# Changing a minibinder for a DUF5611 domain-containing protein

The target is a DUF5611 domain-containing protein.

Target sequence: MVREYPIKRGHYKHIEGDKLRKIIEDFFGHVEERNGKYYTSFGSLAKIEIYLKDKRTLVVSTTPKETYSKEEALETLRRYNRFLDVVTGYTAKERAEKLKKSVLKSEK

Starting binder sequence: DEKKVQKIFVNILDPPAKFNSEEEFEFLISEVFADLIPIYKYLRKKGFKISKREFVRAFEKAVEIVKKKYFQ

All structures and outcomes described here are computed predictions, and none comes from an experiment.

## Round 1: Y40R

Y40R, in the binder's second helix, is predicted to be neutral. It trades an aromatic ring for a flexible, positively charged side chain. Neither the starting design nor this variant can be placed reliably on the target, so there are no contacts to compare. The starting design remains the running best.

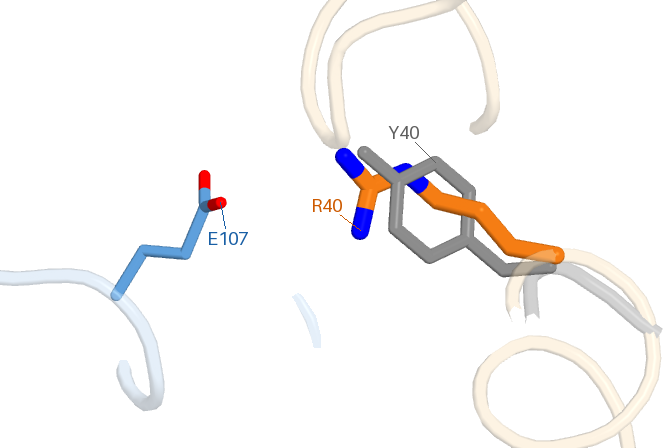
Y40R near target Glu107, with the old binder laid onto the new pose, the old side chain in gray, the new one in orange and the target residue in blue. Dashes in these pictures mark polar contacts in a single prediction; the text goes by what most predictions agree on, which may be fewer bonds.

## Round 2: F27V/K52Y

Computed binding goes down with F27V/K52Y. The first change shrinks a hydrophobic side chain in helix 2, and the second replaces a positive charge in helix 3 with an aromatic ring. The binder's placement is still uncertain, and the loss cannot be assigned to either change. Both are dropped.

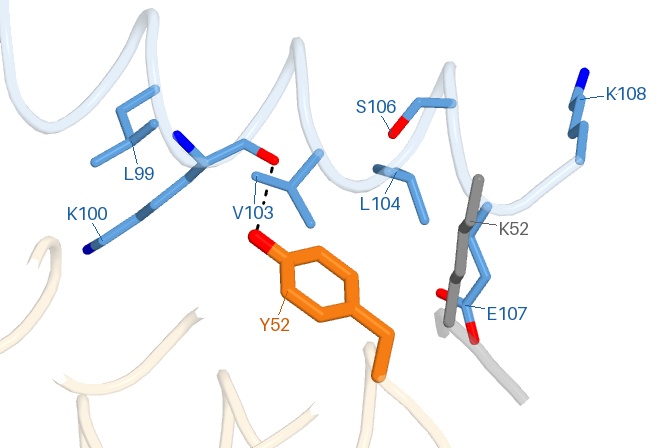
K52Y with target residues including Val103, Leu104, Ser106 and Glu107.

## Round 3: D35Q

D35Q is predicted to be deleterious and is not kept. Glutamine removes a negative charge from helix 2 and lengthens the side chain. The charge may matter against a target rich in lysine and arginine, but without a dependable pose that is only an inference.

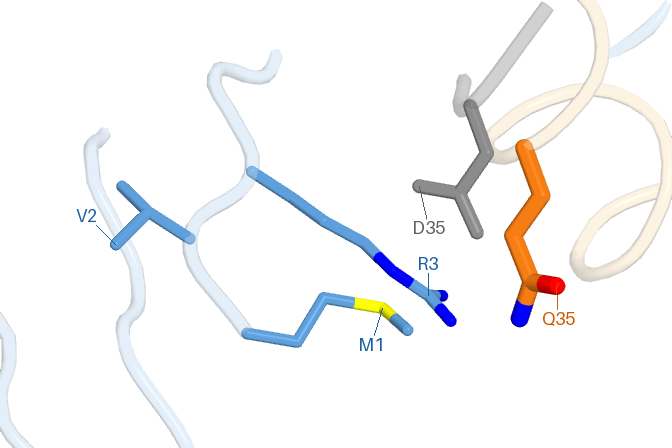
D35Q beside target Met1, Val2 and Arg3.

## Round 4: I37F

I37F leaves computed binding about where it was. This helix 2 position stays hydrophobic, with a larger, flat ring in place of a branched side chain. Neither version has a well-defined position on the target, and the starting design carries on.

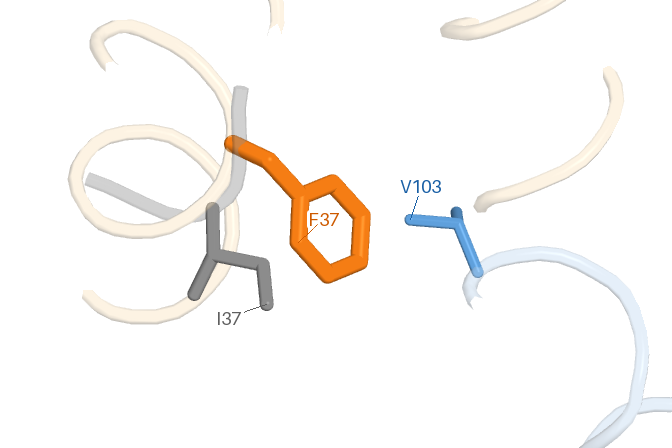
I37F near target Val103, with the old binder laid onto the new pose.

## Round 5: F27Q/E31D

The pair F27Q/E31D is predicted to be neutral. Both changes lie in helix 2, where one turns a ring into a polar amide and the other shortens an acidic side chain. With the pose unresolved before and after, the tie says little about what these positions could do in a formed interface. Neither change is adopted.

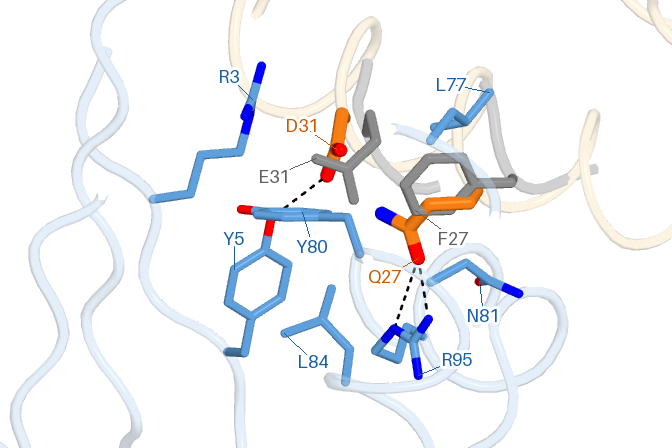
F27Q/E31D among target residues including Arg3, Tyr5, Leu77, Tyr80 and Asn81.

## Round 6: L36I

With L36I, computed binding goes down. Isoleucine branches closer to the backbone than leucine and is generally less comfortable in a helix, which might count against it in helix 2. There are no trustworthy contacts to support a firmer explanation, and binder Leu36 stays.

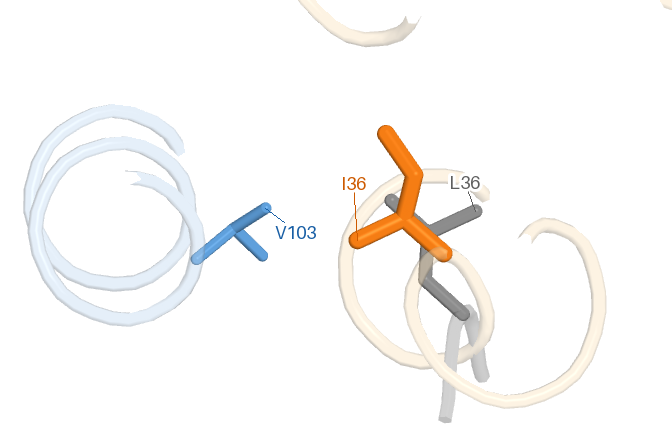
L36I next to target Val103.

## Round 7: E24D/I37K

E24D/I37K is predicted to be strongly beneficial. The binder now takes a defined position, with both changed residues of helix 2 meeting the target. Binder Asp24 rests against target Leu77 and Arg78 and forms a salt bridge, a pairing of opposite charges, with the arginine. Further along, binder Lys37 lies against target Ser102 and Val103 and hydrogen bonds to the serine.

Lysine plausibly suits this spot because its carbon chain can cover a hydrophobic neighbor while its tip donates a hydrogen bond, which isoleucine's side chain cannot do. The changes arrive together, however, so neither can claim the gain alone. Both go into the new running best.

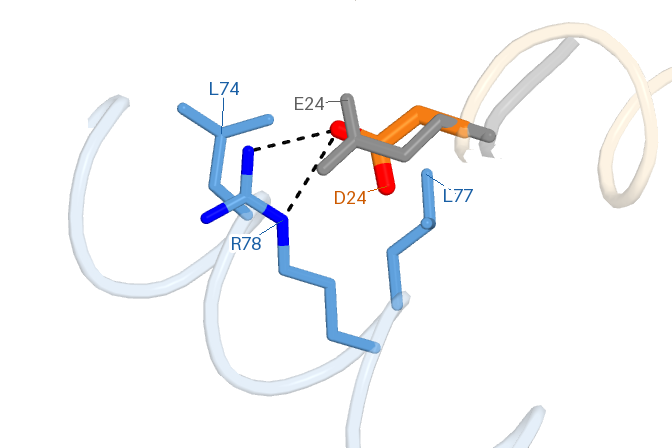
E24D with target Leu74, Leu77 and Arg78.

## Round 8: E31Y/F33W

Computed binding goes down when E31Y/F33W is added to helix 2. Binder Glu31 has a salt bridge to target Arg3 and a hydrogen bond to target Tyr5. Tyrosine gives these up, instead hydrogen bonding to Arg3 and touching target Leu77 and Tyr80. Binder Trp33 meets the same target residues as Phe33: Ala96, Leu99 and Lys100.

Contacts shift elsewhere too, with binder Ser30 leaving target Ala96 and binder Asp24 moving from target Leu77 to Leu74. The extra bulk may alter how the helix sits, though the two effects cannot be separated. The pair is set aside.

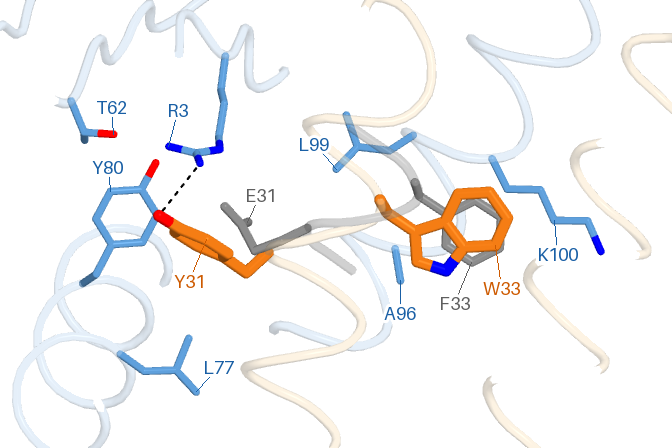
E31Y/F33W with target residues including Arg3, Leu77, Tyr80, Ala96, Leu99 and Lys100.

## Round 9: F33K

F33K is predicted to be strongly deleterious. Binder Phe33 covers target Ala96, Leu99 and Lys100, whereas the lysine variant no longer has a reliable pose. A likely reason is that it brings a positive charge to a largely nonpolar patch, right beside the target's own positive Lys100. The running best is unchanged.

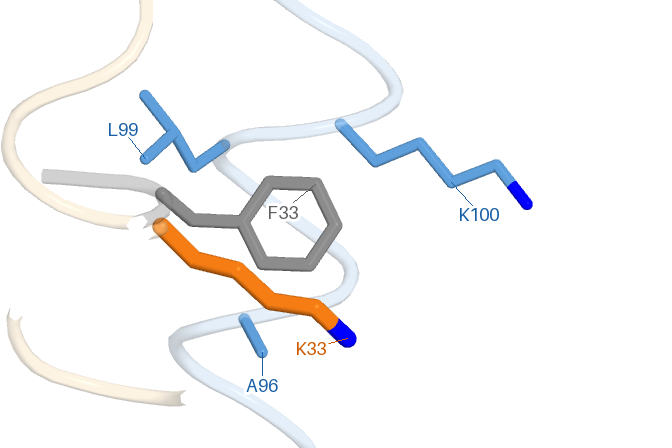
F33K facing target Ala96, Leu99 and Lys100.

## Round 10: D24E/S30L

D24E/S30L sends computed binding sharply down. Back as glutamate, binder residue 24 loses the salt bridge to target Arg78 and the contact with Leu77, and only grazes Leu74. Binder Leu30 sits against target Ala92 and Ala96, as serine does, but needs much more room.

Alanines let a neighboring helix approach closely, so leucine may act as a wedge here. The lost salt bridge is another plausible cause, and this round cannot distinguish them. Neither change is carried forward.

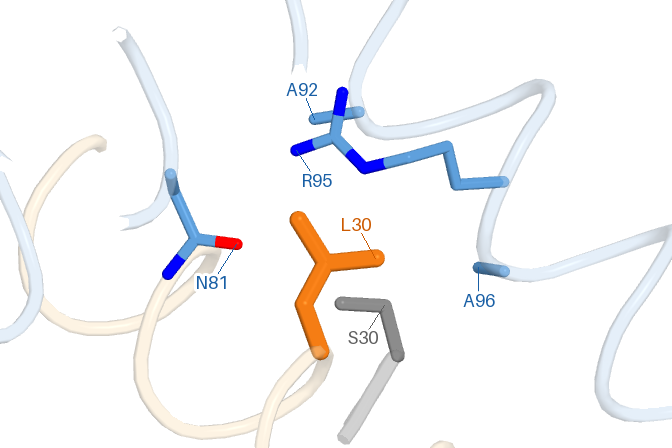
S30L among target Asn81, Ala92, Arg95 and Ala96.

## Round 11: R53H

R53H, in helix 3, makes essentially no difference to computed binding. Both arginine and histidine only brush target Leu104, which fits a position at the edge of the interface. Next door, binder Lys52 exchanges a contact with target Ser106 for a hydrogen bond to the backbone of Glu107. The running best keeps Arg53.

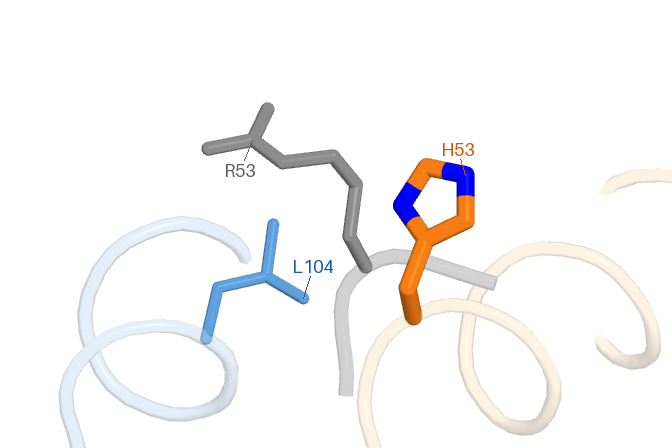
R53H near target Leu104.

## Round 12: E60L

Computed binding falls steeply with E60L. Binder Glu60, in helix 3, lies against target Lys100 and forms a salt bridge with it. Leucine cannot pair with that charge, and the variant's placement on the target becomes uncertain. Since nothing else is changed, the result suggests that this charge pair helps hold the binder in place. Glu60 is retained.

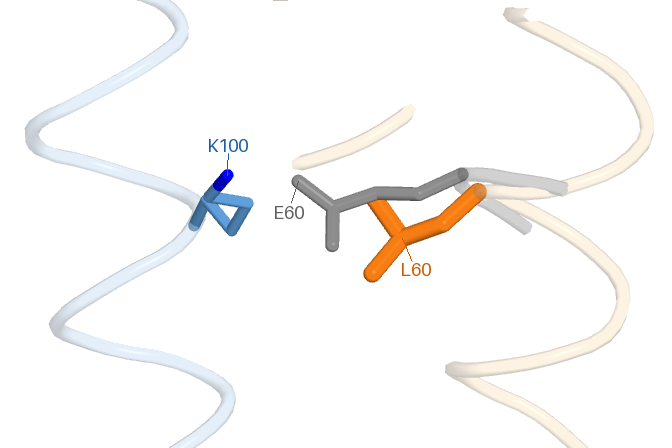
E60L beside target Lys100.

## Round 13: F33A

F33A is predicted to be beneficial and joins the running best. Binder Ala33 still touches target Ala96 and Leu99 but, unlike phenylalanine, does not reach Lys100. Binder Leu36 and Phe59 now contact that lysine, and binder Lys52 meets target Val103, while binder Leu28 loses touch with target Leu77.

Removing the ring may let helices 2 and 3 settle more snugly around this stretch of the target. That reading also fits the poorer predictions for lysine and for the pair containing tryptophan: position 33 appears to prefer something small and nonpolar.

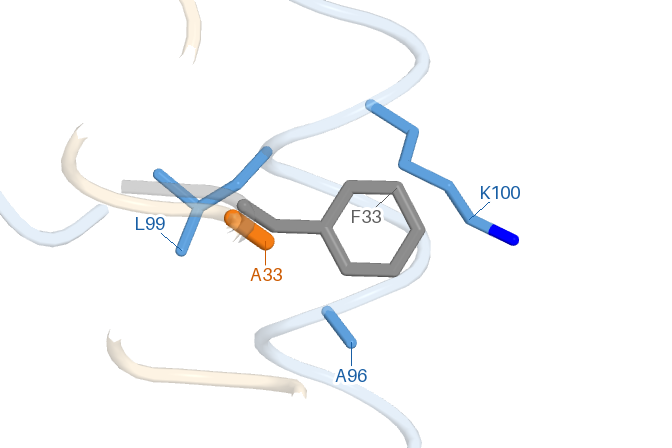
F33A facing target Ala96, Leu99 and Lys100.

## Round 14: S30I

S30I brings a large drop in computed binding and is discarded. Binder Ile30 keeps serine's contacts with target Ala92 and Ala96 and adds Arg95. Further along helix 2, however, binder Glu31 loses its packing against target Tyr5, and binder Lys37 loses its hydrogen bond to target Ser102.

Here a larger residue at position 30 is tested alone, and the result agrees with the leucine-containing pair in round 10. The space seems too tight for a bulky side chain, so a local contact may come at the expense of the wider fit.

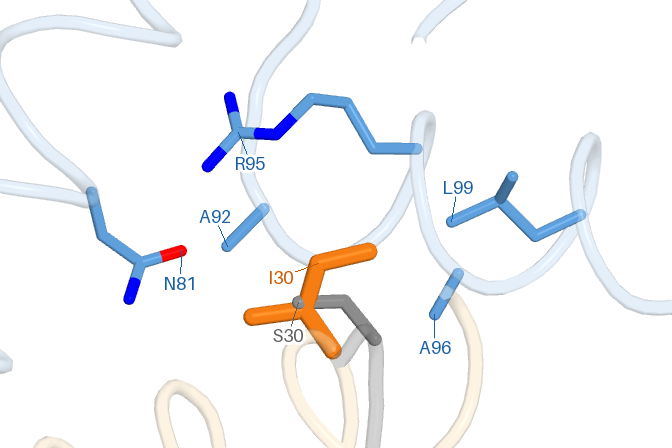
S30I among target Asn81, Ala92, Arg95, Ala96 and Leu99.

## Round 15: E31N

The prediction for E31N is neutral. Binder residue 31 gives up its salt bridge to target Arg3 and its hydrogen bond to Tyr5. As asparagine it still touches Arg3, and it also meets target Tyr80 and hydrogen bonds to Asn81. Elsewhere, binder Glu23 gains a salt bridge to target Arg82. The gains and losses may roughly cancel, and the running best keeps Glu31.

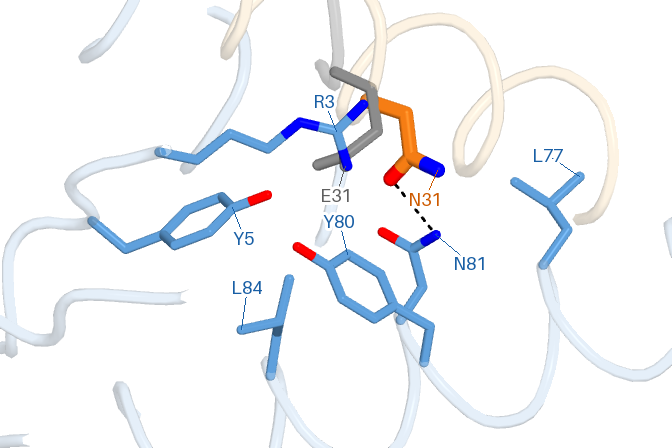
E31N with target residues including Arg3, Tyr5, Tyr80 and Asn81.

## Round 16: N20M

Computed binding goes up with N20M. Binder Asn20, in the loop before helix 2, makes no lasting contact with the target, whereas methionine reaches target Leu74. Its long, flexible, nonpolar side chain is a natural partner for leucine and probably extends the hydrophobic part of the interface.

Nearby, binder Phe19 gains a contact with target Lys70, and binder Glu23 pairs with target Arg82, although binder Ser30 and Glu31 lose their packing against target Ala96 and Tyr5, respectively. Binder Phe27 shifts from target Tyr80 to Arg78, but it also does so in deleterious variants, so that shift is a poor explanation for the gain. N20M enters the running best.

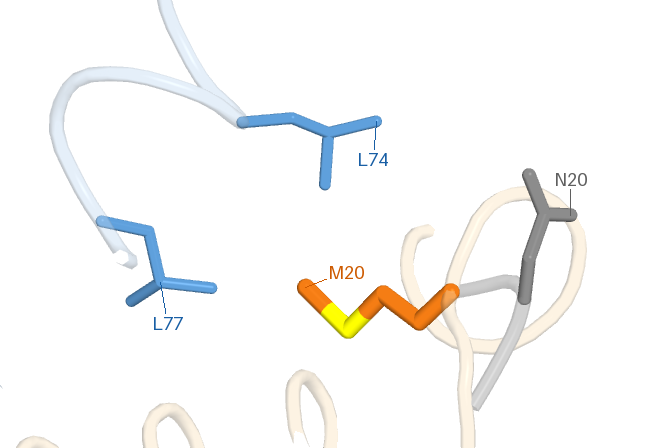
N20M near target Leu74 and Leu77.

## Round 17: E31W

E31W is predicted to be neutral and is not taken up. Binder Trp31 keeps glutamate's contacts with target Arg3 and Tyr80 and adds Leu77, but cannot form the salt bridge to Arg3. Binder Phe27 also gains a backbone hydrogen bond with target Asn81. The broad ring may make up in packing for the lost charge pair. Together with E31N, this suggests that position 31 has room for quite different solutions.

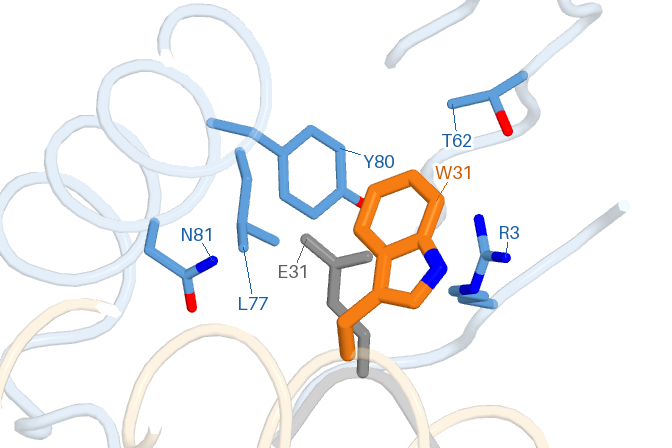
E31W with target Arg3, Thr62, Leu77, Tyr80 and Asn81.

## The overall best design

The best design of the series carries N20M/E24D/F33A/I37K. Its computed binding is far better than that of the starting design, and its interface is predicted with confidence.

Final binder sequence: DEKKVQKIFVNILDPPAKFMSEEDFEFLISEVAADLKPIYKYLRKKGFKISKREFVRAFEKAVEIVKKKYFQ

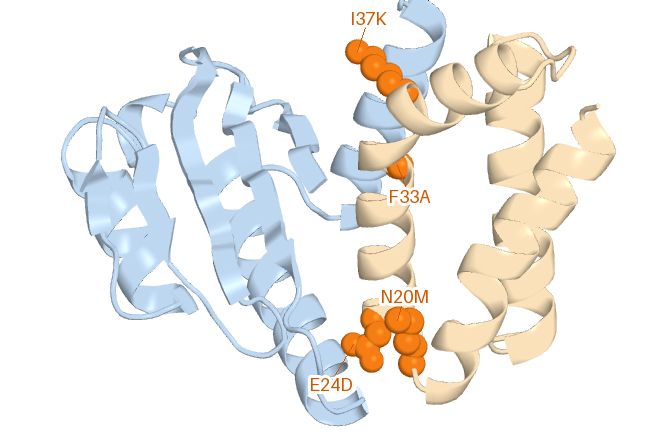
The whole final complex, with the target in pale blue, the binder in pale orange and the side chains changed by N20M/E24D/F33A/I37K as orange spheres.

## What this target wants from a binder

The predictions favor a binder whose helix 2 carries most of the interface, with helix 3 supporting it around target Lys100, Val103 and Leu104. Acidic side chains answer the target's positive charges: binder Glu60 pairs with target Lys100, Asp24 with Arg78, Glu23 with Arg82, and Glu31 and Asp35 with Arg3. Of these, Glu60 has the clearest support from a single change. The short aspartate at position 24 and the lysine at 37, which reaches target Ser102, are favored together, but their separate shares are unknown.

Opposite target Ala92, Ala96 and Leu99, the predictions favor small side chains, namely serine at binder position 30 and alanine at 33. Larger hydrophobic groups fit on either side. Methionine at binder position 20 is predicted to help where it meets target Leu74. Binder Phe27 lies against the target from Leu77 to Arg82, and binder Leu36, Val56 and Phe59 gather around target Lys100, though the roles of these residues rest mainly on the modelled structure.

Binder position 31 accepts glutamate, asparagine or tryptophan with similar computed binding, and position 53 accepts arginine or histidine. The predictions argue most strongly against a bulky hydrophobic residue at position 30, a lysine at 33 and a nonpolar replacement for the acid at 60.